Designing a minibinder against a putative pre-16S rRNA nuclease

The target is a putative pre-16S rRNA nuclease from Clavibacter sepedonicus. Its binding site combines helices, strands and loops, with nonpolar patches among charged side chains.

Target sequence: MRVGSRLAVDVGKARIGLARSDPHGLIATPVETVPRDAAGSADVRRILEVAAEIDCTELVVGLPLALSGRATASTDDAEGFARRLADATEIRVRLVDERLSTVSAQGALRASGRGSRKQKPVIDQVAAVIILQHALETERAAGSPPGALVPRNRVDPDRHA

The starting binder has 63 residues and meets the site with two helices: DDDEDEEDFKLLEEFLRKNRRIFKKLEEQMERDPDDYEKLEKYYEQMKKLREEFLKEFKRRNQ

In silico complex, binder last:
């Protein structure tokens, strides 16, 4: 298991849920909910401020897929957000498949969110914790980093010097 | 039904409250003695059990 606190990012249309781990990657805990910034970068900026506050070594972006594995509009949105993060920081960004954790949590969260808009930040934070804890467990079981590394657009041809 | 929605929301809040409590204990233990792996593993197992029970109960209520 790699050392360093991770920060999970659960990307929604209106809100982003955040969860963090301890430095040994044992336990995920909620952090906050961040509003999406459709016109600017205040959401990315806040996430990176949180990452700095916890000495984050890796960002984990949940990748929502249909149960069939098919990409959806939410999938494209999460991938785009992950690229915005990767382009804005030197911290590694990973996309982690939400299907196992999302199915169980999504079913429960959908039923609990019926008729109550005030509960949405709590739901977002629970979802972020479940996503991150699943990513931590995947790494523990496999002995390797979870999901897929998001490439940066920045290229440094002189890195080896 | 409002009573079932309220109970589901209370389940979510209880999960977060217990999660934060275990996490704080883990952090305090790491500050005191980061090499006491038996205690660190105990908090990890407590959190795993909390998560499993939460997911079971939440799934049961939504079946």
């Amino acid at each position: 298991m790699r050392v360093g606190s991770r920060l999970a990012v659960d990307v929604g249309k209106a809100r982003i849920g955040l969860a963090r781990s301890d430095p040994h990657g044992l336990i995920a805990t909620p952090v906050e909910t961040v509003p999406r910034d459709a016109a600017g970068s205040a959401d990315v900026r806040r996430i990176l401020e949180v990452a700095a506050e916890i000495d984050c070594t890796e960002l984990v972006v949940g990748l929502p897929l249909a149960l069939s594995g098919r990409a959806t509009a939410s999938t494209d949105d999460a991938e785009g957000f992950a690229r915005r993060l990767a382009d804005a920081t030197e911290i590694r960004v990973r996309l982690v498949d939400e299907r196992l954790s999302t199915v169980s949590a999504q079913g429960a969260l959908r039923a609990s969110g019926r008729g109550s808009r005030k509960q949405k930040p709590v739901i977002d934070q629970v979802a972020a914790v479940i996503i991150l804890q699943h990513a931590l467990e995947t790494e523990r079981a496999a002995g390797s980093p979870p999901g897929a590394l998001v490439p940066r657009n920045r290229v440094d041809p002189d890195r080896h010097a | 039904d409002d009573d079932e929605d309220e109970e589901d929301f209370k389940l979510l809040e209880e999960f977060l409250r217990k999660n934060r409590r275990i996490f704080k204990k883990l952090e305090e233990q790491m500050e005191r003695d980061p090499d006491d792996y038996e205690k660190l593993e105990k908090y990890y197992e407590q959190m795993k059990k909390l998560r499993e029970e939460f997911l079971k109960e939440f799934k049961r209520r939504n079946q």

The site includes the target's strand and loop segment from Arg20 to Pro30 and a helical face from Val122 to Arg140. All structures and binding changes here come from a computer model that rates predicted interfaces, and none is measured. Each candidate makes one or more swaps in the template, the best design so far.

1. What does F9Y/R20L do to the starting design? Predicted binding is weaker. In the binder's first helix, Tyr9 leaves target Gln119 and Val122 for Lys118, Lys120 and Ile123, hydrogen bonding to the Lys118 backbone. Binder Leu20 loses the arginine's packing on target Pro30 and its hydrogen bond to Gln125. Either swap could be responsible.

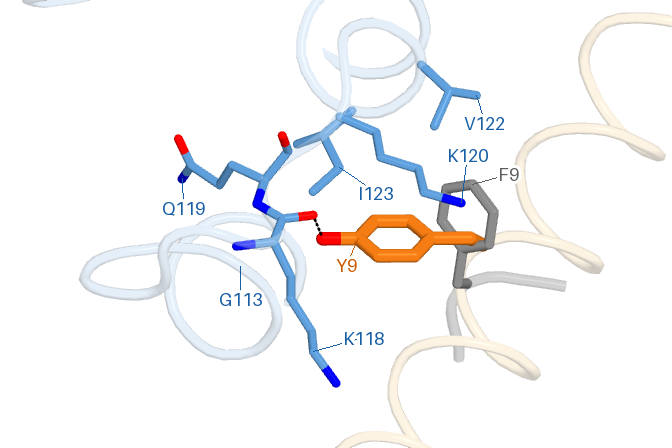
F9Y is shown with the old side chain in gray, the new one in orange and target residues, including Lys118, Lys120 and Ile123, in blue. Throughout, dashed lines are the polar contacts of just the one model drawn; the text counts only contacts that most of the models share.

2. How does M30I fare? It is predicted to be beneficial and becomes the template. Binder Ile30 rests against the target's loop residues Asp22 and His24, as methionine did, while binder Phe9 moves from target Gln119 to Lys120 and binder Leu12 gains Val122. The stiffer, branched isoleucine may fit the loop better, though its unchanged partners leave that uncertain.

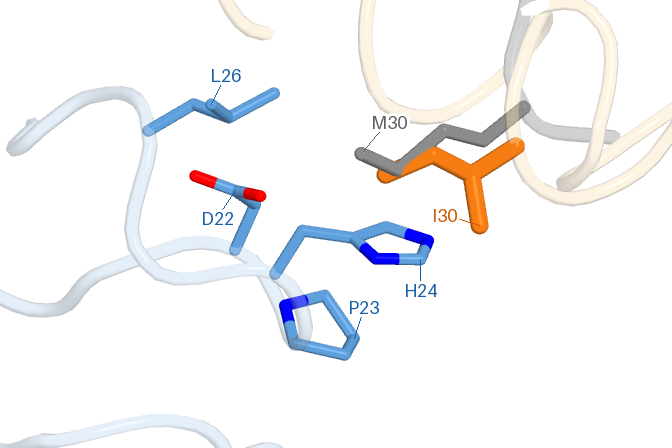
M30I is shown beside target Asp22, Pro23, His24 and Leu26.

3. What happens with R20K, which keeps the binder's positive charge? The modelled interaction gets weaker. Lysine still lies against target Pro30 but lacks arginine's hydrogen bond to Gln125. That bond may help in this particular template, although one comparison cannot establish a general need for it.

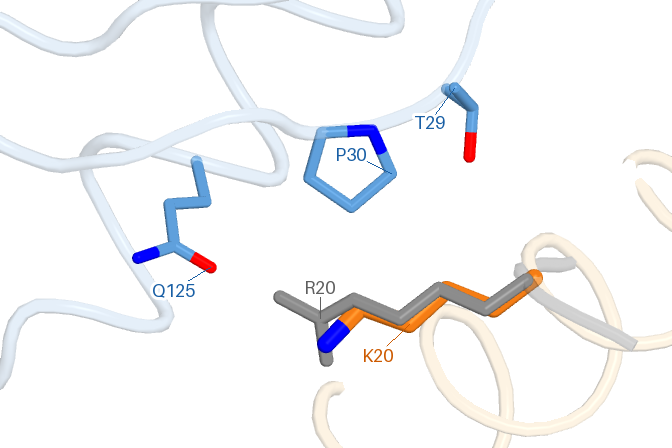
R20K is shown with target Thr29, Pro30 and Gln125.

4. What comes of F9D/L12M/I30F? This candidate is far inferior by the score, and the model cannot place it reliably on the target. In the template, binder Phe9 and Leu12 cover the area around target Val122, and binder Ile30 meets Asp22 and His24. Aspartate may sacrifice nonpolar packing and phenylalanine may crowd the loop, but no swap is isolated.

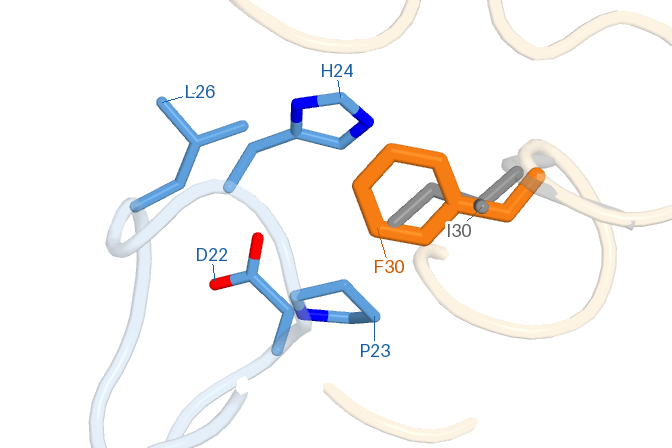
I30F is shown near target Asp22, Pro23, His24 and Leu26.

5. How does R51Y, in the binder's second helix, compare? It is predicted to weaken binding greatly. Binder Arg51 lies against target Gln133 and forms a salt bridge with Glu137. Tyrosine keeps Gln133 and adds Ile130 but has no positive charge, which suggests that extra packing is a poor substitute for the charge pair.

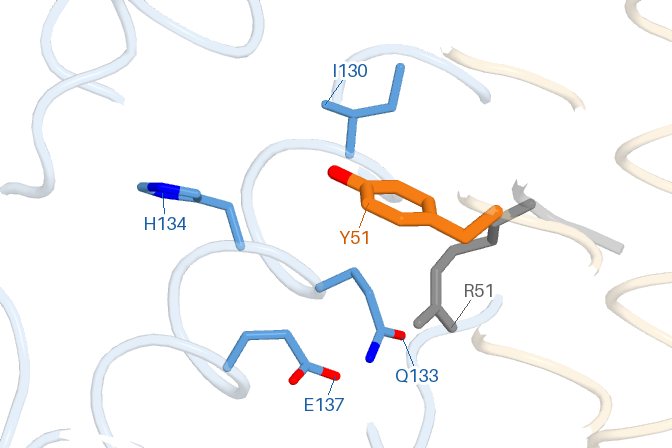
R51Y is shown with target Ile130, Gln133, His134 and Glu137.

6. What is the effect of F15L/L26E/L55Y? Predicted binding is much weaker, with no dependable bound arrangement. In the template, binder Phe15 covers target Val126 and Val129, binder Leu26 meets target Asp22, Leu26 and Ile27, and binder Leu55 has no consistent partner. Glutamate beside an aspartate and nonpolar residues is a plausible liability, though the other swaps may contribute.

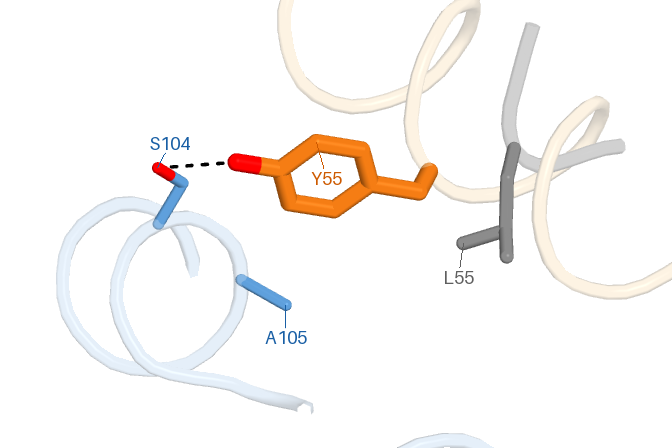
L55Y is shown near target Ser104 and Ala105.

7. Where does L12M/L40Q lead? The modelled interaction gets stronger, and both swaps enter the template. Binder Met12 keeps leucine's contacts with target Val122, Ile123 and Val126 and also reaches Leu109. Where binder Leu40 only grazed target His24 and Leu26, Gln40 hydrogen bonds to the histidine and packs against the leucine. Flexible nonpolar packing and a new polar partner could both help.

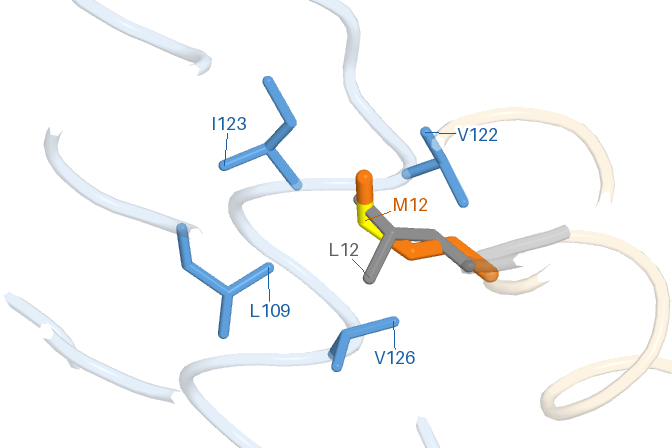
L12M is shown among target Leu109, Val122, Ile123 and Val126.

8. What does R20K/R21K do to this template? The pair is predicted to be neutral and is not kept. Binder Lys20 retains target Pro30 and loses the hydrogen bond to Gln125, while binder position 21 has no lasting contact with either side chain. The bond appears dispensable here, unless the second swap compensates.

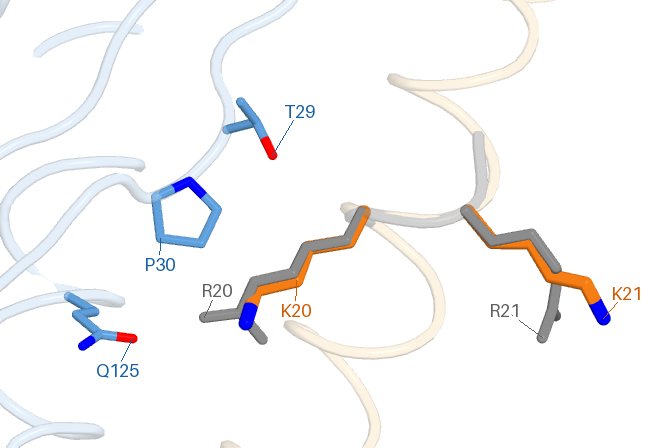
R20K and R21K are shown with target Thr29, Pro30 and Gln125.

9. How does I22V/P34S/L55S turn out? It is predicted to be strongly deleterious, and its placement is uncertain. The original residues only brush the target: binder Ile22 at Ile27, Pro34 at His24, and Leu55 at Thr102, Ala105 and Ile130. Such light contacts do not explain the drop. Smaller side chains or a looser loop might disturb the binder's own fold.

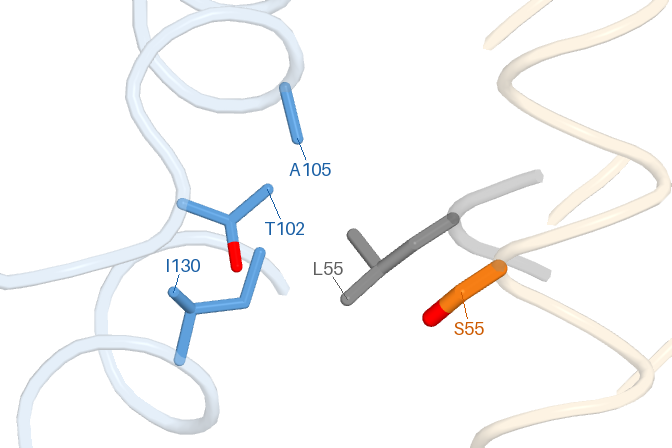
L55S, with the variant laid onto the earlier design's pose, is shown near target Thr102, Ala105 and Ile130.

10. What about R20K alone, now that the binder carries Met12 and Gln40? Predicted binding is essentially unchanged, and the template stays. Lysine again keeps target Pro30 and gives up the Gln125 hydrogen bond. The same local change was deleterious in candidate 3, so its cost seems to depend on the rest of the design.

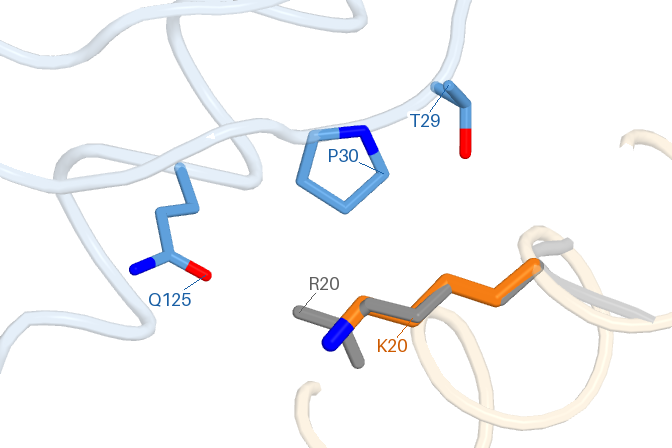
R20K is shown beside target Thr29, Pro30 and Gln125.

11. What follows from E4T/R20K/M47E? This candidate is superior by the score, and all three swaps carry forward. Binder position 4 still has no stable partner, Lys20 keeps target Pro30 without the Gln125 bond, and binder Glu47 lies on target Ile27 as methionine did. These contacts do not explain the gain. Since R20K alone is neutral on this template, the other swaps or the combination probably matter.

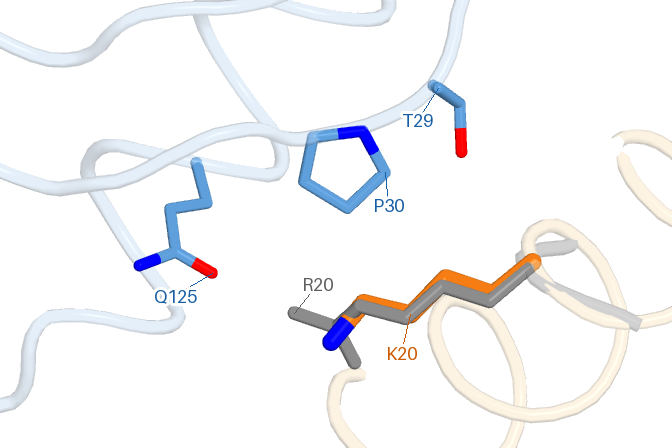
R20K is shown near target Thr29, Pro30 and Gln125.

12. How does the design respond to N19D/F54W? The modelled interaction gets weaker. Binder Asn19 hydrogen bonds to target Thr29 and the backbone of Ala28, whereas Asp19 only skims that strand, perhaps because its side chain lacks a hydrogen bond donor. Binder Trp54 keeps phenylalanine's contact with target Val126 and adds Ile130, but its own effect is unresolved.

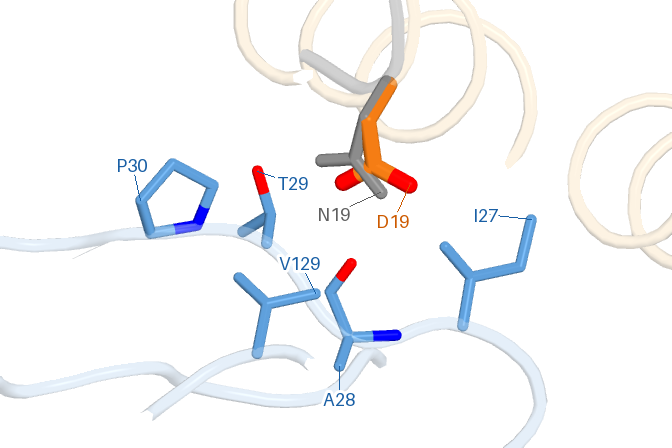
N19D is shown with target Ile27, Ala28, Thr29, Pro30 and Val129.

13. And M12F/N19D? This pair is predicted to weaken binding too. Binder Phe12 touches the same target residues as methionine, while Asp19 again loses the hydrogen bonds to target Ala28 and Thr29. The repeated loss casts suspicion on N19D, although neither candidate tests it alone.

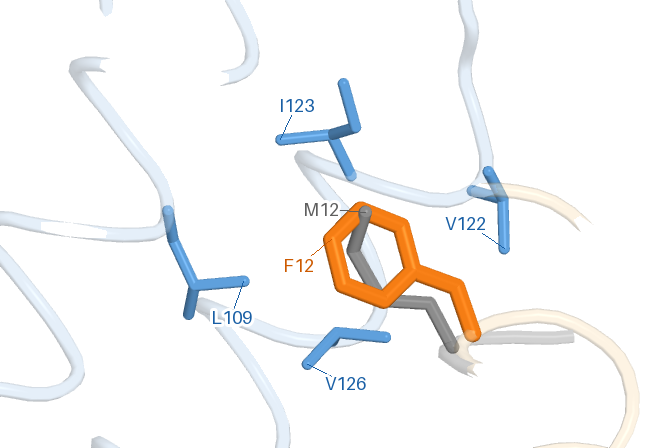
M12F is shown among target Leu109, Val122, Ile123 and Val126.

14. What does E13P do? Predicted binding is far weaker, and no convincing complex emerges. Binder Glu13 sits within the first helix, against target Val122. Proline lacks the backbone hydrogen that a helix uses for bonding, so it probably distorts a segment that carries much of the interface.

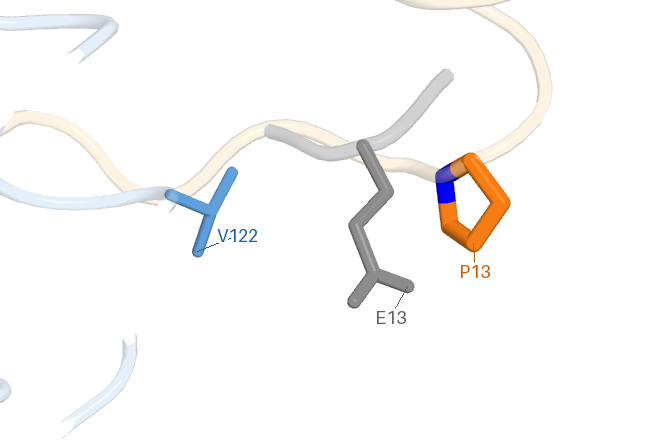
E13P, with the variant laid onto the earlier design's pose, is shown beside target Val122.

15. How does P34S/K59H compare with the template? It is about level by the score and is not adopted. Binder Ser34 grazes target His24 as proline did. Binder His59 replaces a faint contact at target Ser104 with packing and a backbone hydrogen bond at Ala105. Elsewhere, binder Asp8 bonds to target Ser112 and binder Glu41 loses its salt bridge to Arg140, so gains and losses may cancel.

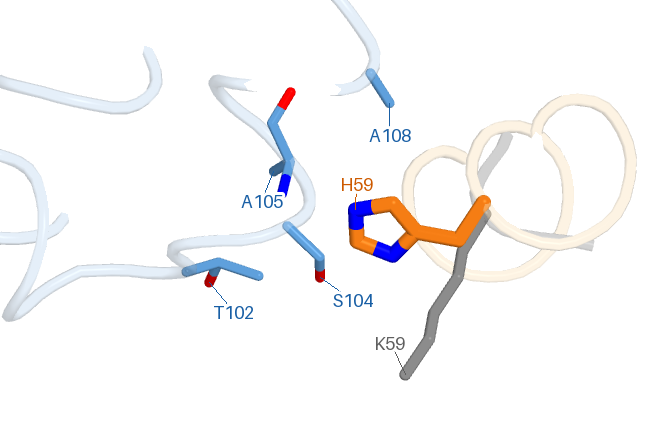
K59H is shown with target Thr102, Ser104, Ala105 and Ala108.

16. What results from D8N? The swap is predicted to be neutral, leaving the template as it is. Binder Asn8 hydrogen bonds to target Ser112, which aspartate scarcely reached. Nearby, binder Phe9 trades target Lys120 and Ile123 for Gln119 and Val122, and binder Met12 loses Val122. This rearrangement may offset the new bond.

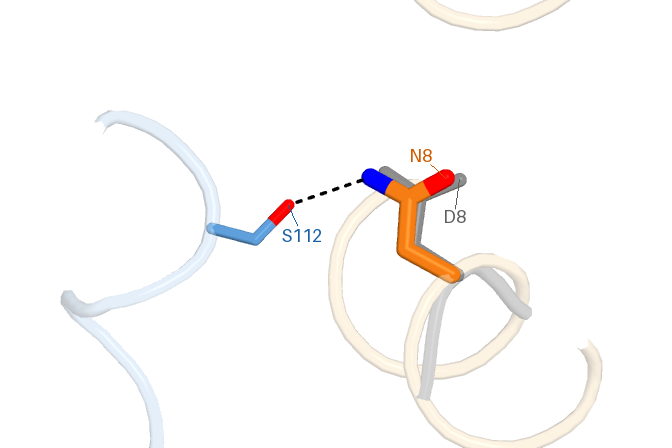
D8N is shown beside target Ser112.

17. What happens with F9A/E27D? The modelled interaction gets much weaker, and the binder shifts on the target. Binder Ala9 loses the ring's packing on target Lys118, Lys120 and Ile123. Binder Asp27 keeps glutamate's charge but loses the salt bridge to target Arg20, possibly for lack of reach. Either shortened side chain could drive the shift.

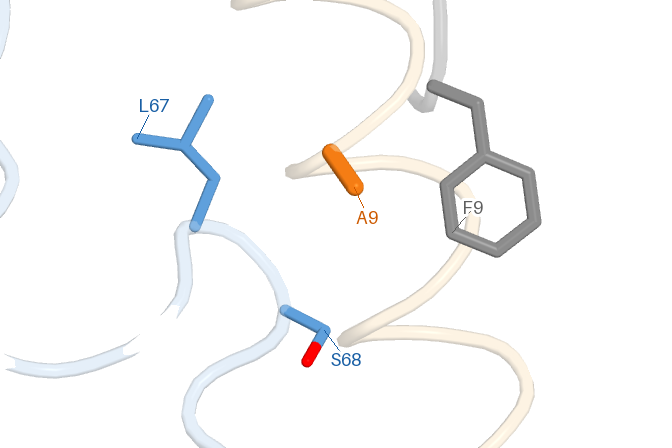
F9A, with the old binder laid onto the new pose, is shown with target Leu67 and Ser68.

18. How does the charge reversal E6K fare? Predicted binding stays about the same, and the swap is not retained. Neither glutamate nor lysine at binder position 6 holds a persistent contact with the target, which probably explains the tolerance.

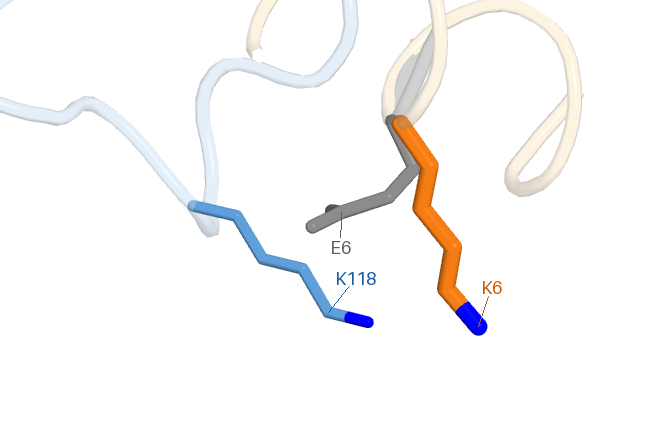
E6K is shown with target Lys118.

19. What is the result of D5E/I22V/Y44P? It is far inferior by the score, and the model finds no trustworthy placement. In the template, binder Asp5 and Ile22 touch the target only lightly, but Tyr44 packs against target Leu26 and Glu137 and hydrogen bonds to the latter. Proline removes that side chain and may bend the second helix, making it the likeliest, though unproven, cause.

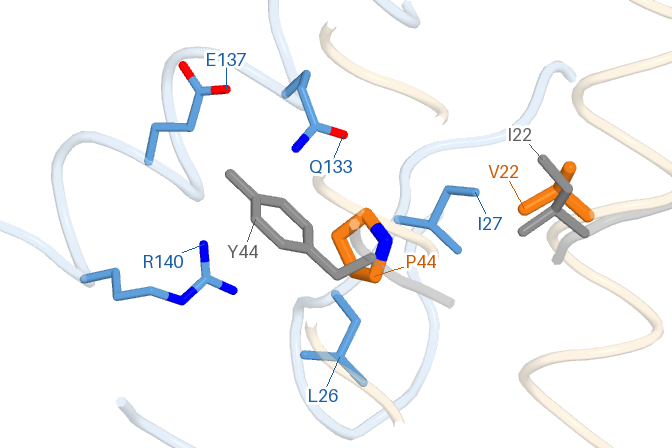
Y44P and I22V are shown with target Leu26, Ile27, Gln133, Glu137 and Arg140.

The best design overall is candidate 11, which carries E4T/L12M/R20K/M30I/L40Q/M47E relative to the start. Its predicted binding is far stronger than the starting design's, and its interface is modelled with confidence.

Final sequence: DDDTDEEDFKLMEEFLRKNKRIFKKLEEQIERDPDDYEKQEKYYEQEKKLREEFLKEFKRRNQ

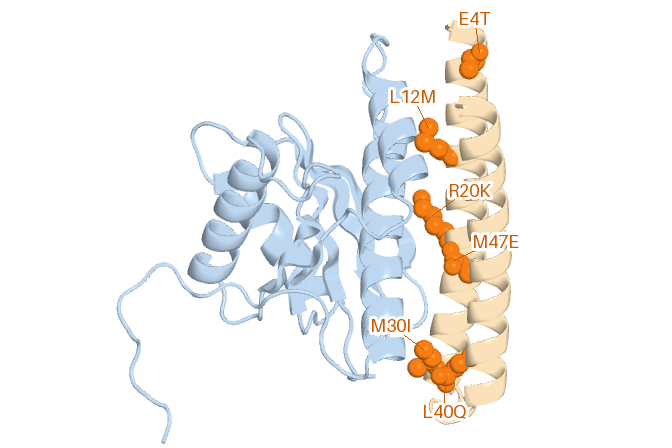
The whole final complex is shown with the target in pale blue, the binder in pale orange and the side chains that differ from the start as orange spheres.

The predictions favor a binder that covers the target's nonpolar patches with sizeable nonpolar side chains. Binder Phe9, Met12, Phe15, Leu16 and Phe54 line the target helix from Val122 to Val129, and binder Phe58 covers target Ala108 and Leu109. Binder Phe23, Leu26 and Ile30 meet the strand and loop segment, with isoleucine preferred over methionine at position 30.

The favored polar groups match their partners in reach and chemistry. The binder offers an amide at Asn19 for target Ala28 and Thr29, another at Gln40 for target His24, and acids at Glu27 and Glu41 for target Arg20 and Arg140, respectively. Binder Tyr44 and Arg51 both engage target Glu137, and a single swap supports keeping that arginine.

The predictions argue against proline within the helices and, less directly because the swaps come in groups, against acids at binder positions 9, 19 and 26 or shortening Phe9 and Glu27 together. They leave room for variation at binder positions 6 and 8, and they do not always reward an added hydrogen bond.